The binder covers a surface built mostly of loops and short strands, where exposed nonpolar side chains lie among charged groups and backbone atoms available for hydrogen bonding. This surface belongs to protein-L-isoaspartate O-methyltransferase from Brucella anthropi. The binder is a 67-residue miniprotein with a short strand near its N-terminus, followed by two helices. All structures and binding outcomes here are computed predictions, and none has been measured.

Target sequence: MRNFEKARVQMVEQLVHRGIHDTRVLEAMGTLAREKFIDEGFIEFAYDDTPLPIKNGQTISQPYMTAFMIASAHLGGGEHVLEIGTGSGYAAAIIAQIAGQIFTVERYSTLAEAAQQRFEDLGCDNIHVRTGDGSNGWPEEAPFDAIIVAAGAPEIPSPLKEQLKPGGRLIIPVGSMAGTQRLLCITRKSTEEFDEEDLGGVMFVPLVGNKAWPDMN

Starting binder: QNFFFGAFQVEDGENMEELIELRNRAMRISLRIEELEDEGDEDNEEEIAELAEEIRQVYLEVREILQ

Each round edits the current lead, meaning the best binder so far, beginning with the starting design.

## Round 1: Q9->P

Binder Q9, in the strand, rests against target Y64 and M65 and forms a backbone hydrogen bond to target Q62. What does proline do here?

Result: Predicted affinity is about the same, and the edit is not kept. P9 retains only the contact with target Y64, and binder A7 loses its hydrogen bond to target S61. These interactions seem dispensable in this design.

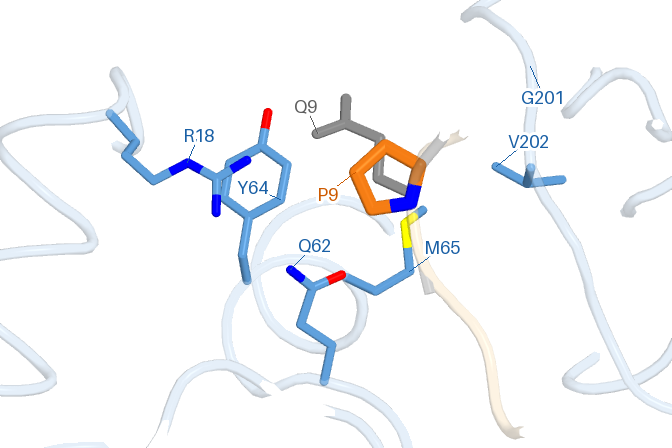
Q9->P, with the old side chain in gray, the new one in orange, and target residues including Q62, Y64 and M65 in blue. Throughout, dashed lines are the polar contacts of just the one model drawn; the text goes by what most predictions agree on, which may be fewer bonds.

## Round 2: R63->Q

In the second helix, binder R63 lies against target F45, D48 and T50, forming a salt bridge with D48. How does neutral glutamine compare?

Result: Predicted affinity decreases, so arginine stays. The variant cannot be placed reliably on the target, leaving its contacts unknown. A likely cause is that the shorter, uncharged side chain cannot replace the charge pairing with target D48.

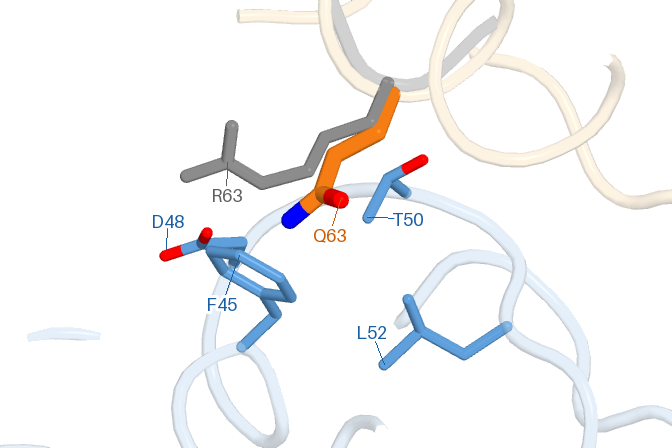
R63->Q, with the variant laid onto the earlier pose beside target F45, D48, T50 and L52.

## Round 3: Q1->V

The binder's first residue, Q1, has no lasting contact with the target. Does valine change the prediction?

Result: The variant comes out level and is set aside. V1 finds no steady partner either, which is consistent with a loose chain end.

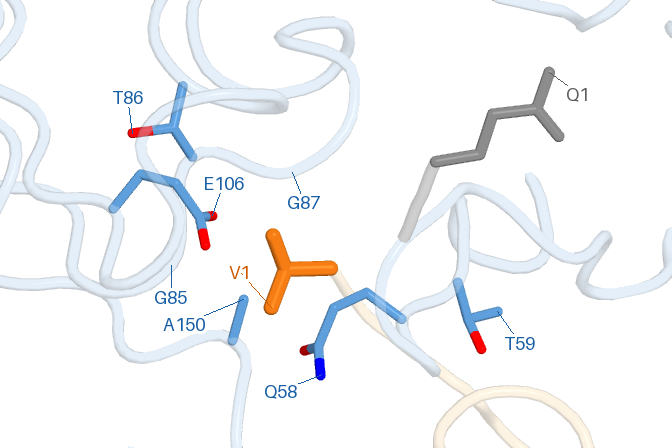
Q1->V, with the old binder laid onto the new pose and target Q58, T59 and E106 among the residues drawn.

## Round 4: R23->M and R63->W

Binder R23, in the first helix, hydrogen bonds to the backbone of target M177 and touches target M203. Binder R63 meets target F45, D48 and T50. What happens when both arginines become hydrophobic?

Result: The pair is predicted to impair binding and is dropped. No dependable bound arrangement emerges. Losing the salt bridge to target D48 would fit round 2, but the effects of the two edits cannot be separated.

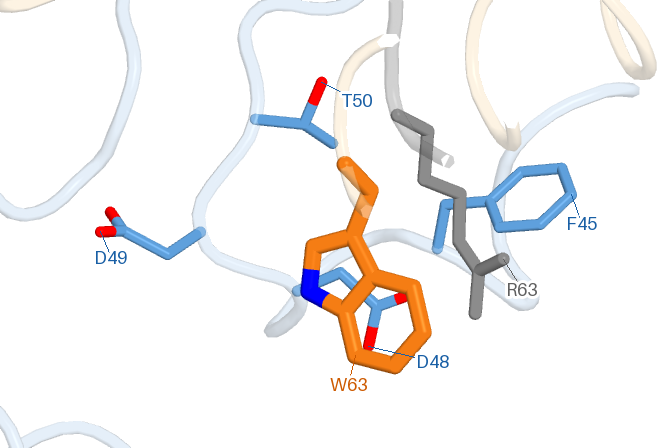
R63->W beside target F45, D48, D49 and T50.

## Round 5: F4->M

In the binder's opening loop, F4 sets its ring against target Y108, L111 and V205, while its backbone bonds to target T59. How does flexible methionine fare?

Result: Predicted affinity hardly moves, and phenylalanine stays. M4 keeps the backbone bond and touches target G57 instead of the ring's partners, suggesting that the ring is not essential in this pose.

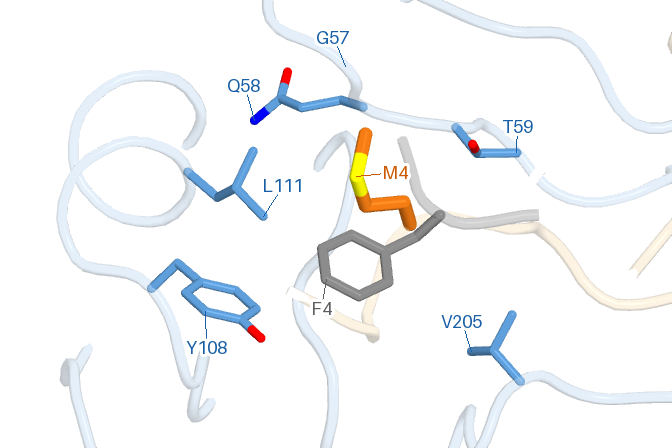
F4->M with target G57, T59, Y108, L111 and V205.

## Round 6: F8->M and I20->L

Binder F8, in the strand, contacts target P51, Q62 and M203 and pairs with the M203 backbone. Binder I20, in the first helix, touches target G179 and M203. What follows from exchanging both for other nonpolar residues?

Result: The calculation shows no real preference, and neither edit is kept. Both new residues keep the same partners, while binder A7 trades its hydrogen bond to target S61 for simple contact. These positions appear to tolerate some variation in nonpolar shape.

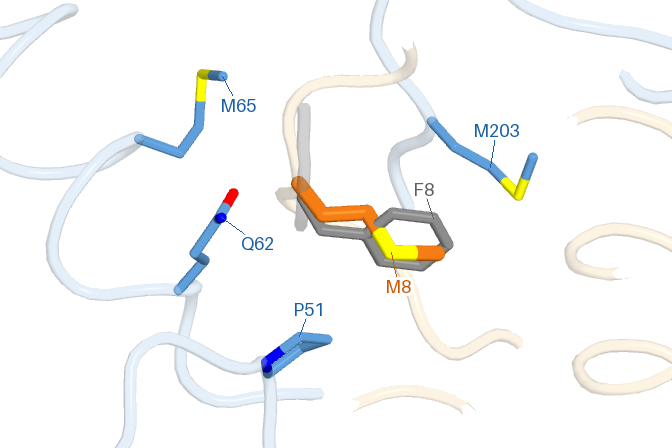
F8->M among target P51, Q62, M65 and M203.

## Round 7: F5->W and A7->F

Binder F5, in the loop, only grazes target T59 and V205. Binder A7, in the strand, bonds through its backbone to target S61 and Q62 and touches target F204. What does more bulk at both positions do?

Result: Predicted affinity is essentially unchanged, so the current lead stands. W5 reaches target P51 and T59, and F7 meets target M203, but backbone hydrogen bonds from binder positions 6, 7 and 8 disappear. The added packing may offset the lost bonds.

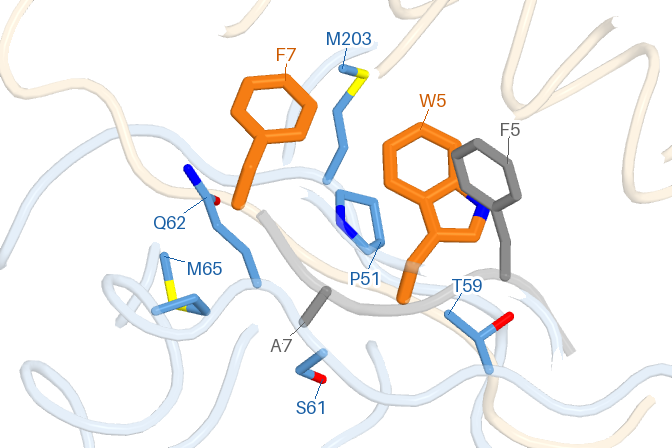
A7->F and F5->W near target P51, T59, Q62 and M203, with the old binder laid onto the new pose.

## Round 8: V10->N

Just past the strand, binder V10 nestles among target T180, V202 and M203 and pairs with the backbone of target G201. How does polar asparagine compare?

Result: The two designs come out about even, and valine stays. N10 has no stable contact, and binder G6 and A7 lose backbone bonds. New contacts from binder N2 to target Q58 and from binder F3 to target V205 may compensate.

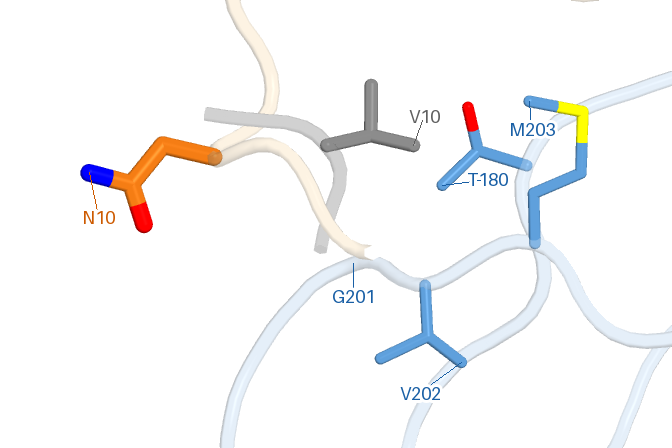
V10->N beside target T180, G201, V202 and M203.

## Round 9: A7->G and Y59->F

Binder A7 bonds to target S61 and Q62 and touches target F204. Binder Y59, in the second helix, lies on target P51, L52 and P53. What comes of removing a methyl group from one and a hydroxyl from the other?

Result: Predicted affinity increases, and this variant becomes the current lead. G7 pairs with the backbones of target Q62 and M203, F59 adds target T59 to its partners, and binder R23 gains a bond to the backbone of target G179. Glycine may let the strand settle closer, and phenylalanine may suit the nonpolar patch better, but neither edit is tested alone.

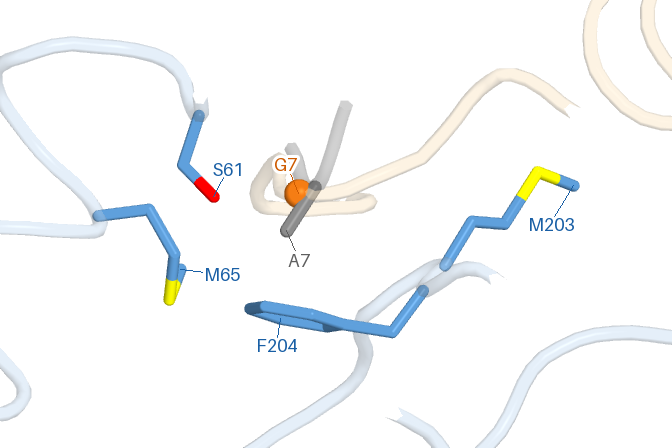
A7->G with target S61, M65, M203 and F204.

## Round 10: L60->Q

Binder L60, in the second helix, leans on target F45. What is the effect of glutamine?

Result: The edit is disfavored by the calculation and discarded. Q60 scarcely reaches target F45, although binder R63 gains contact with target D48. A polar amide probably covers the aromatic ring less well than leucine does.

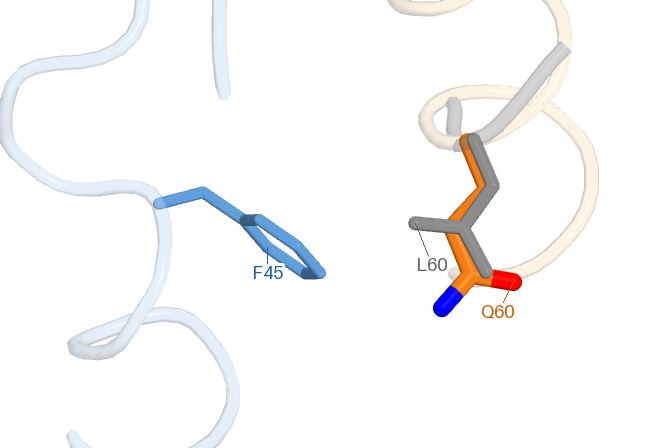
L60->Q beside target F45.

## Round 11: R23->Y

In the current lead, binder R23 touches target M177 and bonds to the backbone of target G179. How does tyrosine fare in its place?

Result: Predicted affinity is much higher, and the edit is carried forward. The binder shifts, with Y23 hydrogen bonding to target T50 and resting on target P51. Binder F5 gains target P51, L52 and P53, while binder M16, L19 and I20 release target T180, M203 and G179, respectively. Tyrosine's combination of ring and hydroxyl plausibly supports this new seating, so the gain may be spread across the interface.

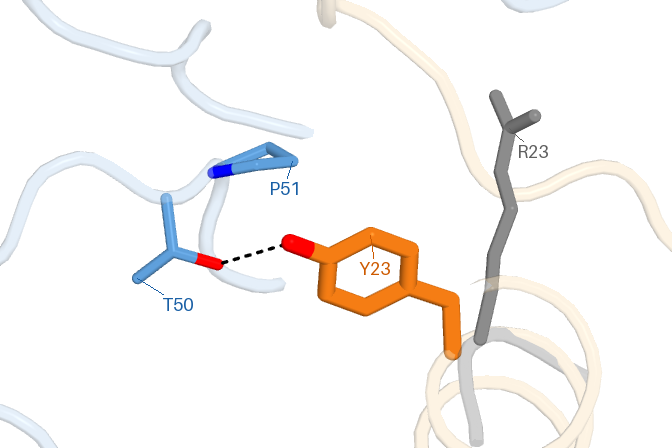
R23->Y at target T50 and P51, with the old binder laid onto the new pose.

## Round 12: Q9->E and I55->S

Binder Q9 now hydrogen bonds to target R18 as well as contacting target Q62, Y64 and M65. Binder I55, in the second helix, touches target F42. What do an added charge and a smaller side chain do together?

Result: Predicted affinity holds steady, and neither edit is adopted. E9 forms a salt bridge with target R18, S55 only brushes target F42, and binder S30 loses target P53. A gain and a loss might cancel, or both might be negligible.

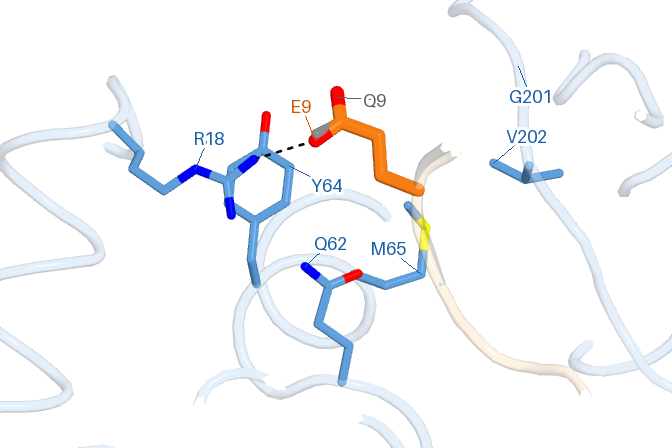
Q9->E with target R18, Q62, Y64 and M65.

## Round 13: Q9->E

Binder Q9, the hydrogen-bond partner of target R18, again becomes glutamate, this time with binder I55 intact. What does the edit do alone?

Result: Again the prediction is about level, and glutamine stays. The salt bridge forms but apparently offers little over the hydrogen bond, perhaps because water competes for the charges. This also suggests that I55->S costs little in round 12.

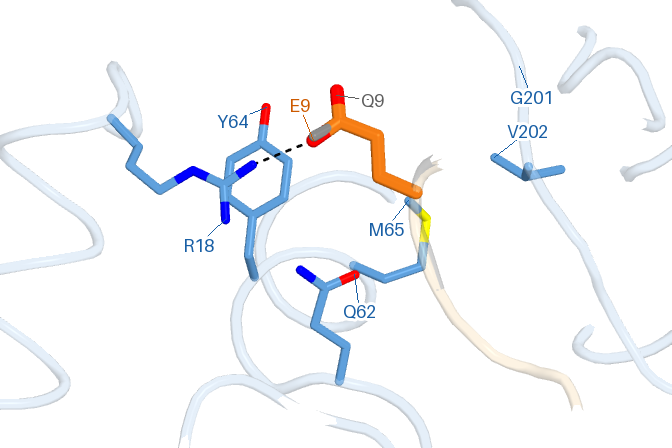
Q9->E near target R18, Q62, Y64 and M65.

## Round 14: F3->N and E39->A

Neither binder F3, in the loop, nor binder E39, in the first helix, touches the target consistently. Does replacing them matter?

Result: There is no appreciable change in predicted affinity, and the current lead remains. N3 pairs with the backbone of target M177 and touches target M203, while A39 has no steady partner. The contacts do not explain why these additions bring no benefit.

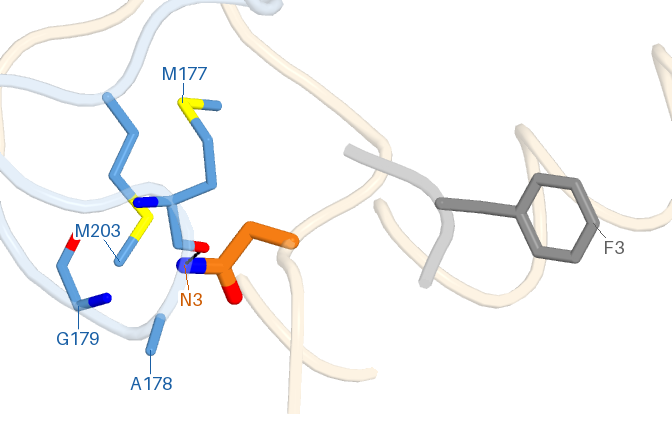
F3->N by target M177, A178, G179 and M203, with the old binder laid onto the new pose.

## Round 15: E37->V and L60->F

Binder E37, in the first helix, forms a salt bridge with target K55, and binder L60 sits against target F45. How do valine and phenylalanine compare?

Result: The variant comes out far behind in the prediction and is dropped. V37 has no steady contact, while F60 still meets target F45. The binder shifts, its opening loop makes new backbone bonds to target G57 and T59, and binder E11 loses a salt bridge to target R18. The lost charge pairs, the larger ring or both could be responsible.

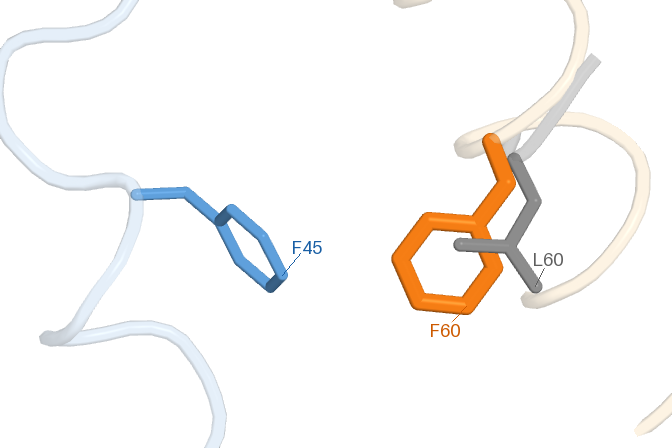
L60->F at target F45, with the old binder laid onto the new pose.

## Round 16: F4->W and S30->D

Binder F4 now lies against target M177 and P206, and binder S30, in the first helix, touches target P53. What happens with a larger ring and a negative charge?

Result: Predicted affinity decreases sharply, and both edits are rejected. W4 has no steady partner, and D30 only skims target G57. The pose changes, and despite some new helix contacts, binder F5 loses target L52 and P53. Tryptophan may fit poorly, or aspartate may be unwelcome beside a nonpolar proline; this round cannot tell which.

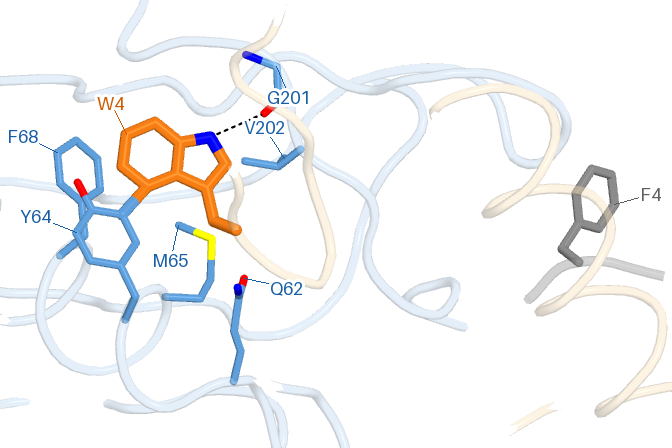
F4->W, with the old binder laid onto the new pose and target Q62, Y64, M65 and F68 among the residues drawn.

## What this target wants

The best design overall is that of round 11, carrying A7->G, R23->Y and Y59->F. Its predicted affinity is far higher than the starting design's, and its interface is modelled with confidence.

Final binder: QNFFFGGFQVEDGENMEELIELYNRAMRISLRIEELEDEGDEDNEEEIAELAEEIRQVFLEVREILQ

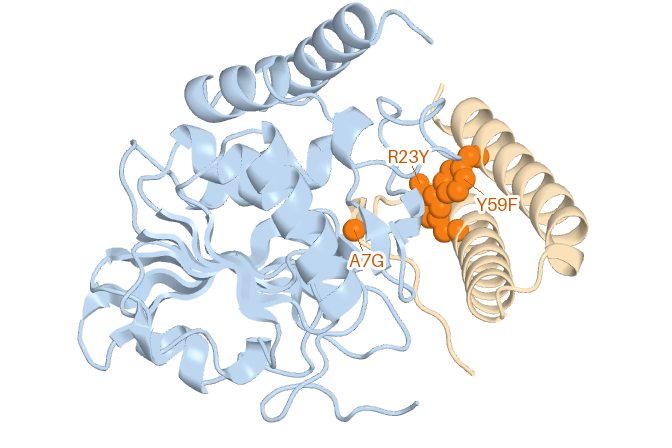
The final complex, with the target in pale blue, the binder in pale orange, and side chains that differ from the start as orange spheres.

The predictions favor aromatic cover for target P51, L52 and P53, supplied by binder F5, Y23 and F59. Tyrosine at binder position 23, which also bonds to target T50, has the strongest support from a single edit. In the second helix, they favor nonpolar L60 against target F45 and positively charged R63 beside target D48. Glutamine at either position lowers predicted affinity.

Binder residues 6 to 10 make backbone hydrogen bonds to target T59, Q62, G201 and M203. Several side-chain changes are tolerated along this stretch, and G7 is favored together with F59. Extra contacts alone, as with binder N3 or E9, do not ensure a predicted gain.

The calculation strongly disfavors E37->V with L60->F, and F4->W with S30->D. Because those edits come only in pairs, the cautious reading is to keep binder E37 opposite target K55, keep binder position 30 small and neutral, and avoid added bulk at binder positions 4 and 60.